The target is the glycerol-3-phosphate responsive antiterminator from Bacillota.

Target sequence: MIIQNILSVISDWKTFEAFLKGAYTWCILMDFHMNFMEDLVKQLHEHNKKGIVHMDLIHGIANDQYGTQYMCQKVHADGIISTKPKAIEAAKSNQCISILRIFMIDSRSFMRSVHMASALQPDYIEVLPALLPGIVKKLHAYCDISVIGGGMIENQEDIAKCLSGGMQAVSTSHRELWESVEK

Starting binder sequence: SDMPEKLVLLLAAIASFNDVSDDELEDLIDDVEYAIDDLLENEKLTKEQRKVLKDLKKARKKYRKGGKKYRGELKKANRKGYRLYKKYQKKNN

This is the structural model for those sequences.
């Protein structure tokens, strides 16, 4: 269960090292080659941190059931983010936290996404972009799945709007937002 | 002066595509094109808004035919959409 309100998005080694020294426990790993993932997660665990792998953004591996199984079983990822139903199913089968990524483009994409979420029953939905007034209420009219906001978070006010709107957490790559432990 | 709500939502979504894999982007192209066509056909748009949408559509057509070598051009078009979205947000803050 993700119990903090900021997820640190990490896509390079410098940012990874900063996260290890910081106060936040949960991160999302993306834009790494698959060859580094075992070492990255091992280091996270050695520092009492948790790593969520964004399957669609790991290089050198498919974001299907087999690539996801590798991340859960061999890499020991704590969670999986994907847009792909088979990755979500594999994460659930391997007792990884499952996070379905959806994009709010229009009413058609919204309805397709809620139908997919209802069928898959992920542990979380990550919605992009994060700053959509009323989106949690809209999603919860169709499913009872916790919501994470992703993308386009630029400052603490953006985070506060997402959380007050009912999101469980927000993800951000802006390191300055990680260093504000009390907020 | 105000942007239609559908346009605001579309531009915000497109702006988040910087964290999107090539595979995800290919899956999203049809949804985005449908939304652009719906806006161009059914909404009252300024000249600037129409130009941004037409530029987005053109970039996506190139990406669909030419693949990832046009990813940079697509990102450039997405950034133009983002600037329009940010203008809207500043006006409404």

Every structure and binding outcome described here is a computational prediction, not a measurement.

## Mutant 1

Binder helix 1 takes four mutations: lysine 6 to aspartate, leucine 9 to methionine, alanine 15 to glycine and serine 16 to valine. Lys6 has no lasting contact, Leu9 grazes target Met104, Ile105 and Leu132, Ala15 meets target Met152, and Ser16 lies against target Leu128 and Pro129.

The mutant gains predicted affinity and becomes the incumbent. Asp6 hydrogen-bonds to target Ser107, Met9 settles against target Met104, Ile105 and Asp106, and Val16 additionally reaches target Phe103 and Gly151. Binder Glu5 gains a salt bridge to target Lys138, and binder Leu10 a backbone-to-backbone hydrogen bond with target Ile105. Better nonpolar packing probably seats the helix more closely, though no mutation can be credited alone.

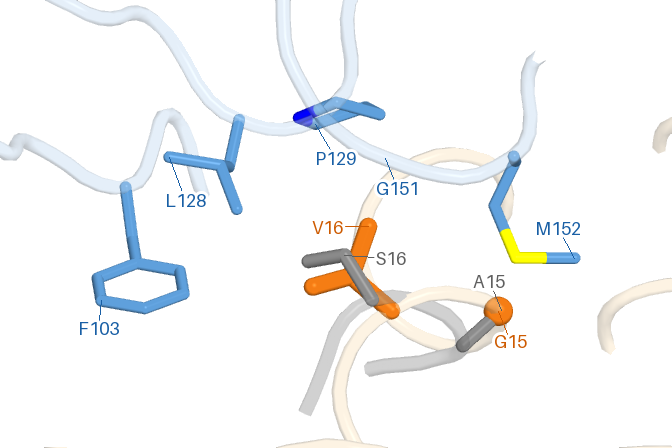
Serine 16 to valine and alanine 15 to glycine, with old side chains gray, new ones orange, and target Phe103, Leu128, Pro129, Gly151 and Met152 blue. In every panel, a dashed line is a polar contact in that particular model; only those that persist from model to model count as bonds in the text.

## Mutant 2

The mutations are leucine 10 to alanine, glycine 15 to isoleucine, tyrosine 34 to glutamate and tyrosine 85 to leucine. Leu10 and Tyr85 hydrogen-bond to the target backbone at Ile105 and Leu131 respectively, Gly15 skims target Met152, and Tyr34 rests on target Arg108.

As a variant of the incumbent, this is predicted to be a far weaker binder. It cannot be placed reliably on the target, so no contacts explain the loss.

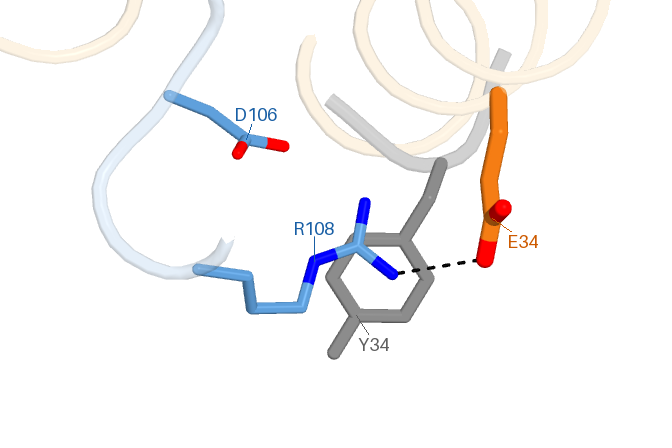
Tyrosine 34 to glutamate, with target Asp106 and Arg108.

## Mutant 3

Valine 8 to glutamine alters a helix 1 position with no consistent target contact. Swap it in and the binder is expected to bind about like the incumbent, which stays. Gln8 makes no lasting contact either, and losing the contact between binder Val32 and target Ile105 appears to cost little.

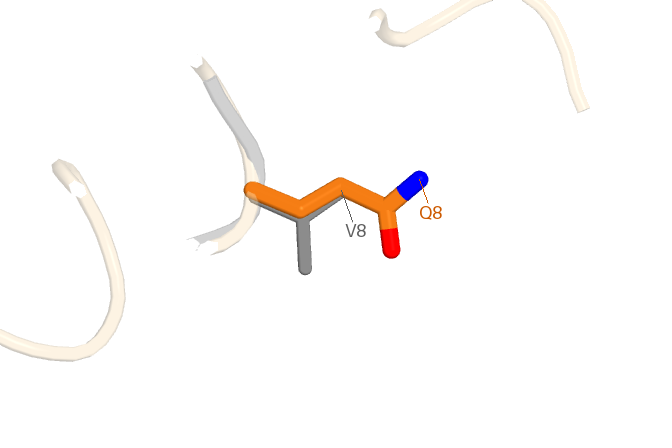
Valine 8 to glutamine, with no target residue close enough to draw.

## Mutant 4

This mutant combines glutamate 5 to aspartate, methionine 9 to tryptophan, glutamate 24 to threonine and alanine 35 to phenylalanine. Glu5 and Glu24 form salt bridges with target Lys138 and Arg101 respectively. Met9 lies along the target loop from Met104 to Asp106, and Ala35 also meets that aspartate.

A large loss of predicted affinity follows, with no trustworthy model of the complex. Bulky rings may crowd the loop, and both salt bridges may suffer, but this is conjecture.

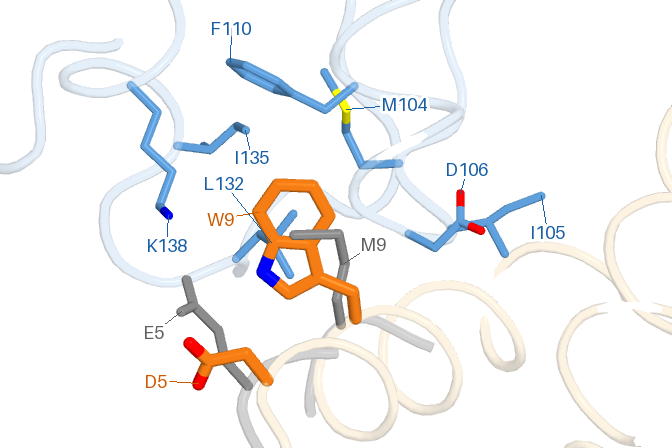
Methionine 9 to tryptophan and glutamate 5 to aspartate, with target residues including Met104, Ile105, Asp106 and Lys138.

## Mutant 5

Helix 2 takes aspartate 31 to glutamate, tyrosine 34 to lysine and alanine 35 to serine, while helix 4 takes tyrosine 82 to leucine. Asp31 forms a salt bridge with target Arg112, and the others touch target Arg108, Asp106 and Met152 respectively.

Relative to the incumbent, this is a weaker binder in the prediction. Glu31 keeps the bridge but approaches the negative target Asp106, and Lys34 puts positive charge beside target Arg108. Leu82 hardly reaches target Met152. Repulsion and lost packing plausibly outweigh gains such as a hydrogen bond from Ser35 to target Asp106.

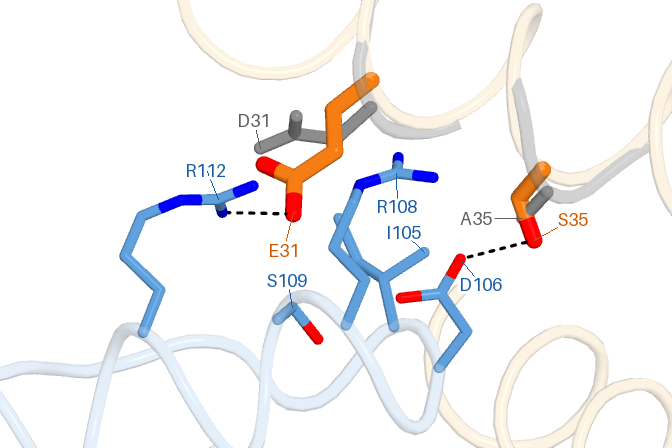
Aspartate 31 to glutamate and alanine 35 to serine, with target Ile105, Asp106, Arg108, Ser109 and Arg112.

## Mutant 6

The mutations are isoleucine 14 to valine, aspartate 19 to glutamate, leucine 28 to valine and aspartate 38 to asparagine. Asp19 brushes target Met152 and Leu28 sits against target Phe103, while the other two lack stable contacts.

With these swapped in, the binder ends up stronger by prediction, and all four carry forward. The longer Glu19 rests against target Met152 and hydrogen-bonds to its backbone. Val28, in helix 2, touches target Ile105 as well as Phe103, suggesting that a compact branched side chain suits this nonpolar patch. Either change could account for the gain.

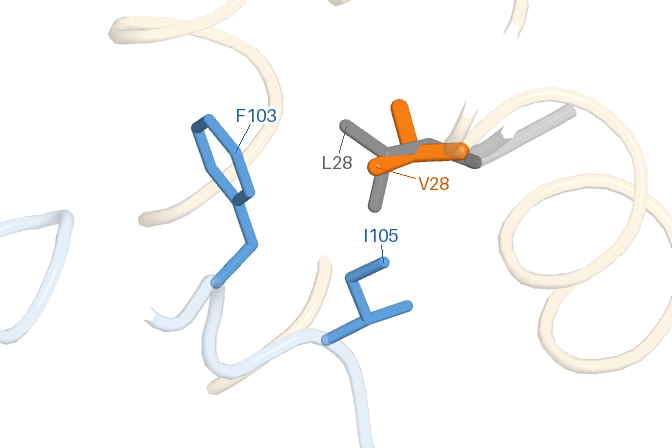
Leucine 28 to valine, with target Phe103 and Ile105.

## Mutant 7

Lysine 91 to glutamate reverses a charge in helix 4, where Lys91 has no regular target partner. Predicted affinity is roughly at parity, and the incumbent stays. Glu91 finds no partner either, which probably explains the indifference.

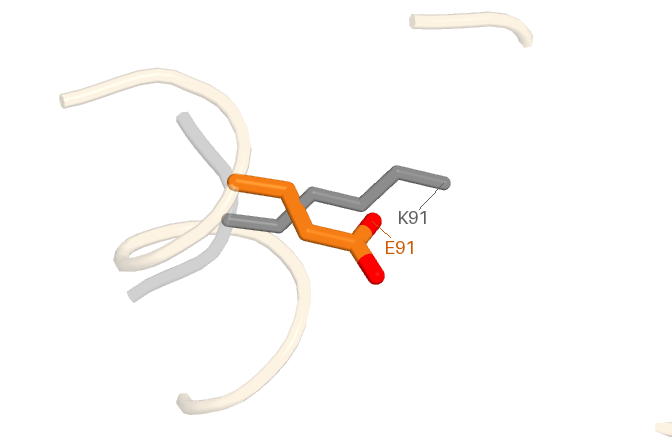
Lysine 91 to glutamate, with no target residue near enough to show.

## Mutant 8

This mutant carries glutamate 24 to leucine, tyrosine 34 to tryptophan, lysine 86 to isoleucine and glutamine 89 to asparagine. Glu24 pairs with target Arg101 near the like-charged target Asp56, and Tyr34 leans on target Arg108. Lys86 and Gln89 only graze target Glu154 and Pro133 respectively.

The variant is modelled as a weaker binder than the incumbent. Leu24 trades the salt bridge for contact with target Phe103, Trp34 stays on target Arg108, and Ile86 and Asn89 hold no contact. The lost bridge is a likely cause, implying that an acid at position 24 is worthwhile despite the nearby aspartate.

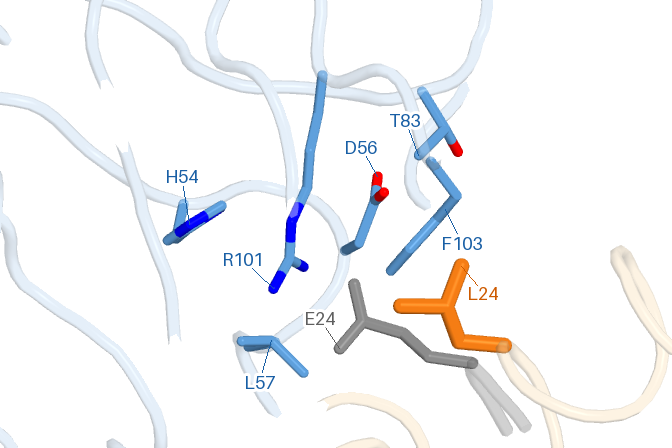
Glutamate 24 to leucine, with target residues including Asp56, Arg101 and Phe103.

## Mutant 9

Glutamine 49 to glutamate changes a helix 3 residue that does not engage the target. Make the swap and predicted binding ends up much like the incumbent's, so it is not kept. Glu49 also stays out of the interface, where its charge apparently matters little.

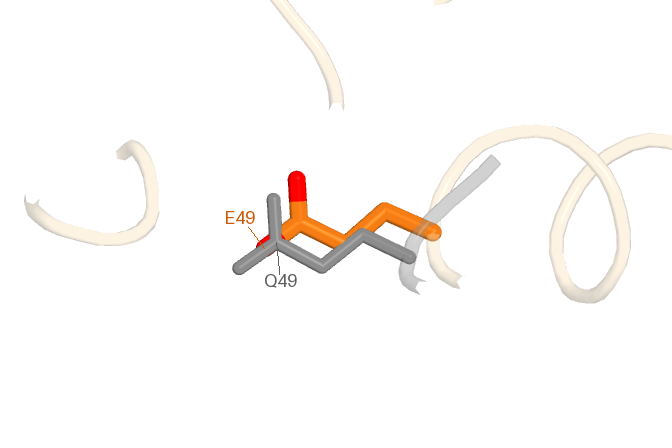
Glutamine 49 to glutamate, with no target residue within drawing range.

## Mutant 10

The mutations are methionine 9 to phenylalanine, leucine 10 to tryptophan, glutamate 19 to phenylalanine and tyrosine 82 to leucine. Met9 and the Leu10 backbone hold the target loop around Ile105, while Glu19 and Tyr82 meet target Met152.

Predicted affinity falls steeply. Phe9 leaves that loop for target Leu132, and Trp10 loses the backbone hydrogen bond. Phe19 and Leu82 still touch target Met152, but the hydrogen bond to it disappears. Rigid rings seem unable to follow the loop as flexible methionine does, which would also fit the earlier Trp9 mutant.

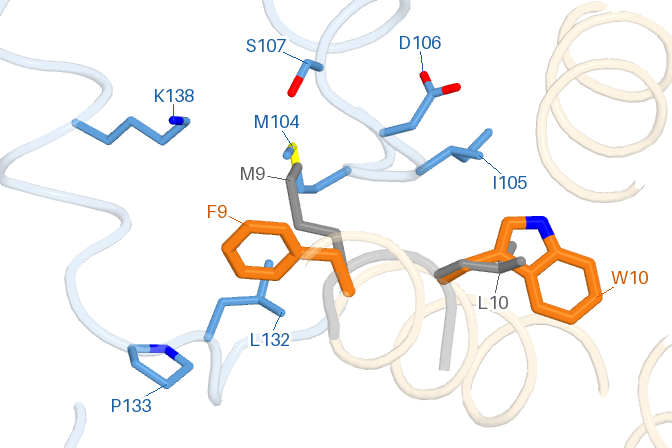
Methionine 9 to phenylalanine and leucine 10 to tryptophan, with target residues including Met104, Ile105, Asp106 and Leu132.

## Mutant 11

Aspartate 6 to lysine joins methionine 9 to lysine, glycine 15 to isoleucine and tyrosine 82 to phenylalanine. Asp6 hydrogen-bonds to the side chain and backbone of target Ser107, and Met9 covers the preceding loop. Tyr82 contacts target Met152, which Gly15 only skims.

As a variant of the incumbent, this is a much weaker predicted binder. Neither lysine holds a contact, and the links from binder Glu5 to target Lys138 and binder Leu10 to target Ile105 vanish. Ile15 and Phe82 both meet target Met152, which apparently cannot compensate for releasing the start of helix 1.

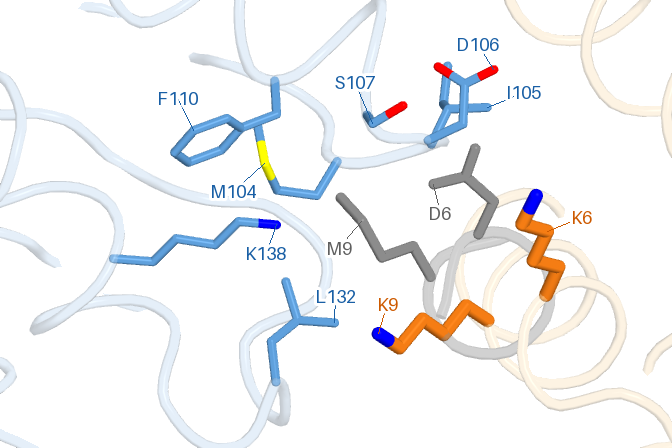
Methionine 9 to lysine and aspartate 6 to lysine, with target residues including Met104, Ile105, Ser107 and Lys138.

## Mutant 12

This mutant combines aspartate 6 to valine, glycine 15 to serine, valine 20 to alanine and tyrosine 34 to leucine. Asp6 bonds to target Ser107, Gly15 brushes target Met152, and Val20 and Tyr34 rest on target Phe103 and Arg108 respectively.

Swap these in and the binder is expected to end up far weaker. Val6 loses the hydrogen bonds, Ala20 scarcely reaches target Phe103, and binder Glu5 and Leu10 again lose their partners. Ser15 meets target Met152, and Leu34 keeps target Arg108. Losing Asp6 may unseat helix 1, though added bulk at position 15, shared with the previous mutant, could also contribute.

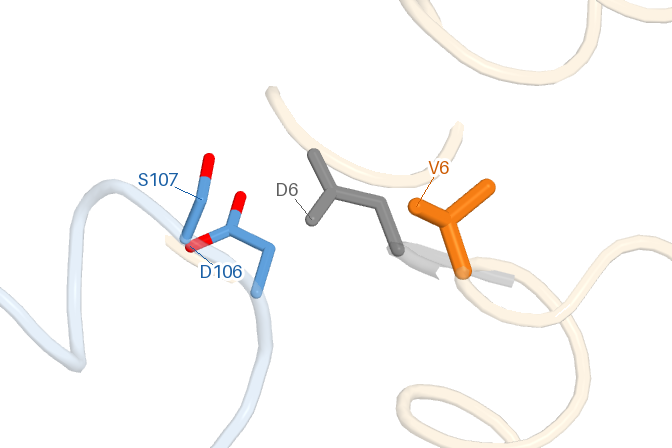
Aspartate 6 to valine, with target Asp106 and Ser107.

## Mutant 13

Leucine 7 to alanine trims a helix 1 side chain without a persistent target contact. The variant is computed to be about as effective a binder as the incumbent, which is retained. Ala7 is likewise unengaged, so size seems to matter little here, even beside binder Asp6.

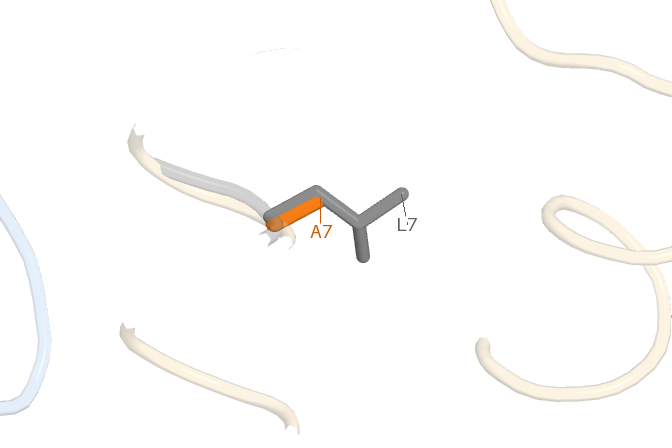
Leucine 7 to alanine, with no target residue close enough to appear.

## Mutant 14

The mutations are alanine 13 to leucine, alanine 35 to leucine, tyrosine 85 to phenylalanine and asparagine 93 to arginine. The alanines touch target Ile105 and Asp106 respectively, Tyr85 hydrogen-bonds to the backbone of target Leu131, and Asn93 grazes target Lys161.

The result is a large loss in predicted affinity. Both leucines touch more of the target, and Arg93 pairs with target Glu157, though near the positive target Lys161. However, Phe85 lacks the bonding hydroxyl, and binder Leu10 and Phe17 lose their hold on target Ile105. The leucines may wedge the binder away from the loop despite their added contacts.

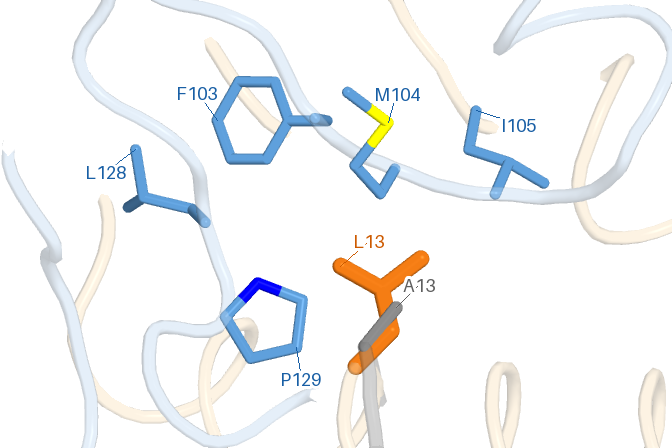
Alanine 13 to leucine, with target Phe103, Met104, Ile105, Leu128 and Pro129.

## Mutant 15

Arginine 60 to tryptophan replaces a helix 3 residue with no lasting target contact. With this swap the binder comes out stronger in the prediction and becomes the incumbent. Trp60 makes no lasting contact either, and binder Val16 loses touch with target Gly151, so the contacts do not explain the gain.

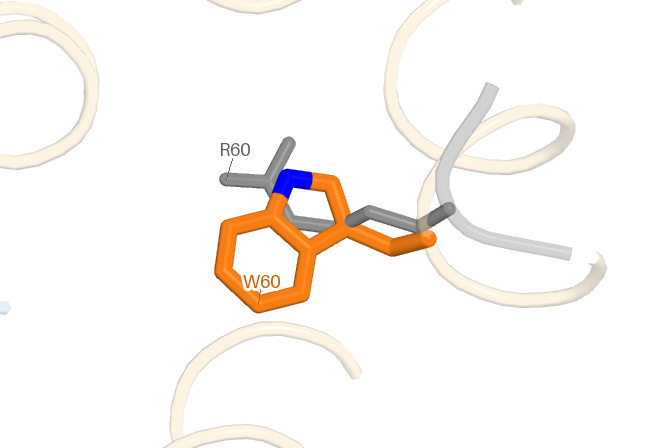
Arginine 60 to tryptophan, with no target residue near enough to draw.

## Mutant 16

This mutant carries alanine 13 to serine, glutamate 24 to phenylalanine, tyrosine 34 to tryptophan and alanine 35 to phenylalanine. The old residues' main target partners are Ile105, Arg101, Arg108 and Asp106, in that order.

Predicted affinity drops sharply. Ser13 hydrogen-bonds to the backbone of target Met104, and Trp34 keeps target Arg108. Phe24 exchanges its salt bridge for contact with target Thr83 and Phe103. Phe35 spreads over target Ile105 and Asp106, while binder Asp6 loses packing against target Asp106 and Ser107. The missing bridge and crowding at the loop are plausible causes.

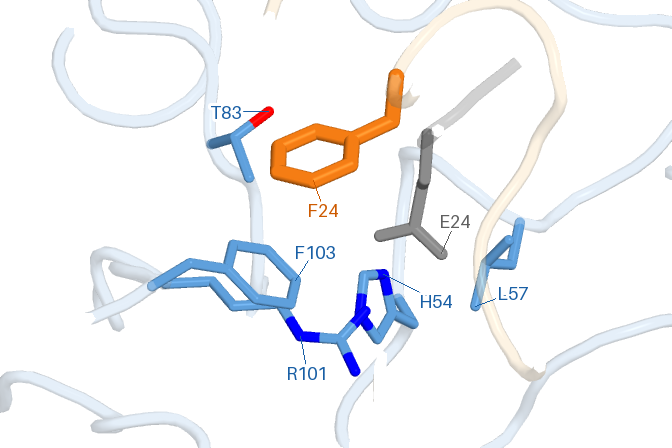
Glutamate 24 to phenylalanine, with target His54, Leu57, Thr83, Arg101 and Phe103.

## Mutant 17

The mutations are alanine 13 to asparagine, phenylalanine 17 to glycine, glutamate 19 to aspartate and tyrosine 34 to glutamate. Ala13 touches target Ile105, Phe17 covers target Phe103 and Ile105, Glu19 now only brushes target Met152, and Tyr34 lies on target Arg108.

Against the incumbent, this variant is predicted to bind far more weakly. Gly17 loses the ring's contacts, while Asp19 remains marginal. Asn13 meets target Met104 and Ile105, and Glu34 gains a salt bridge to target Arg108. These gains probably cannot offset uncovering the nonpolar patch, and glycine may also loosen the helix.

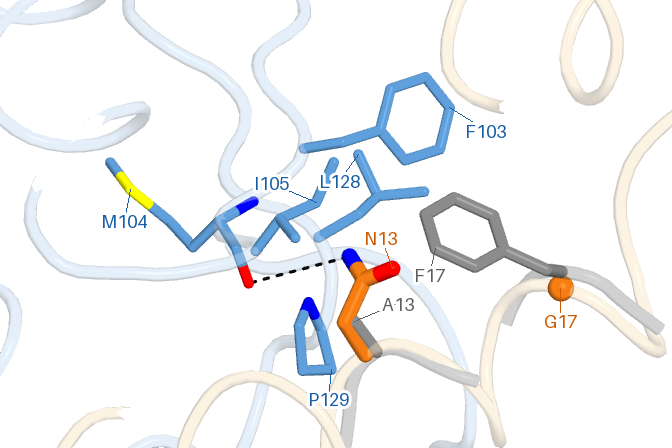
Alanine 13 to asparagine and phenylalanine 17 to glycine, with target residues including Phe103, Met104 and Ile105.

## The resulting design

Mutant 15 is the best overall and is predicted to bind far better than the starting design. It combines the mutations of mutants 1 and 6 with arginine 60 to tryptophan.

Final binder sequence: SDMPEDLVMLLAAVGVFNEVSDDELEDVIDDVEYAIDNLLENEKLTKEQRKVLKDLKKAWKKYRKGGKKYRGELKKANRKGYRLYKKYQKKNN

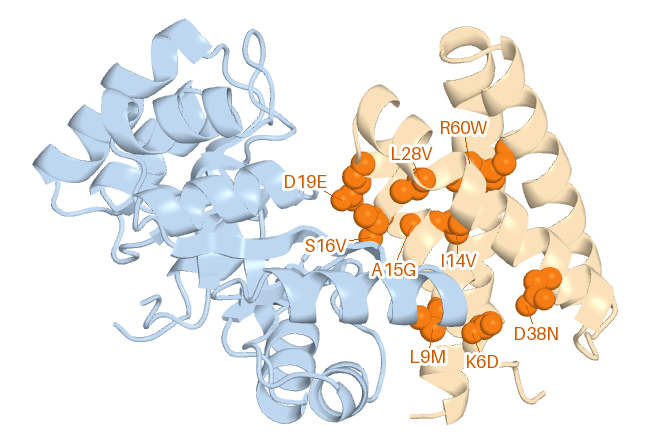
The final complex, with the target pale blue, the binder pale orange and side chains that differ from the start as orange spheres.

## What the target wants

The predictions favor nonpolar cover for target Phe103 and Ile105, shared among binder Ala13, Val16, Phe17, Val20, Val28 and Val32. They also favor a close fit at the start of helix 1: aspartate at 6 bonding to target Ser107, flexible methionine at 9 along the loop, and the Leu10 backbone bonded to target Ile105.

Around this center, binder acids meet target bases: Glu5 with Lys138, Glu24 with Arg101, Asp27 with Lys84, and Asp31 with Arg108 and Arg112. Binder Tyr34, Tyr82 and Tyr85 engage target Arg108, Met152 and the Leu131 backbone respectively, and binder Lys86 pairs with target Glu154. Binder positions 7, 8, 49 and 91 tolerate the substitutions tried, and Trp60 is favored for unclear reasons.

Because the interface mutations come in groups, preferences at single binder positions remain inferences. The predictions favor keeping 13 and 35 as alanine and 15 as glycine. They argue against rings or lysine at 9, removing the acids at 6 and 24 or the ring at 17, and placing positive charge beside target Arg108. Above all, they disfavor new contacts that come at the expense of the backbone hydrogen bond to target Ile105.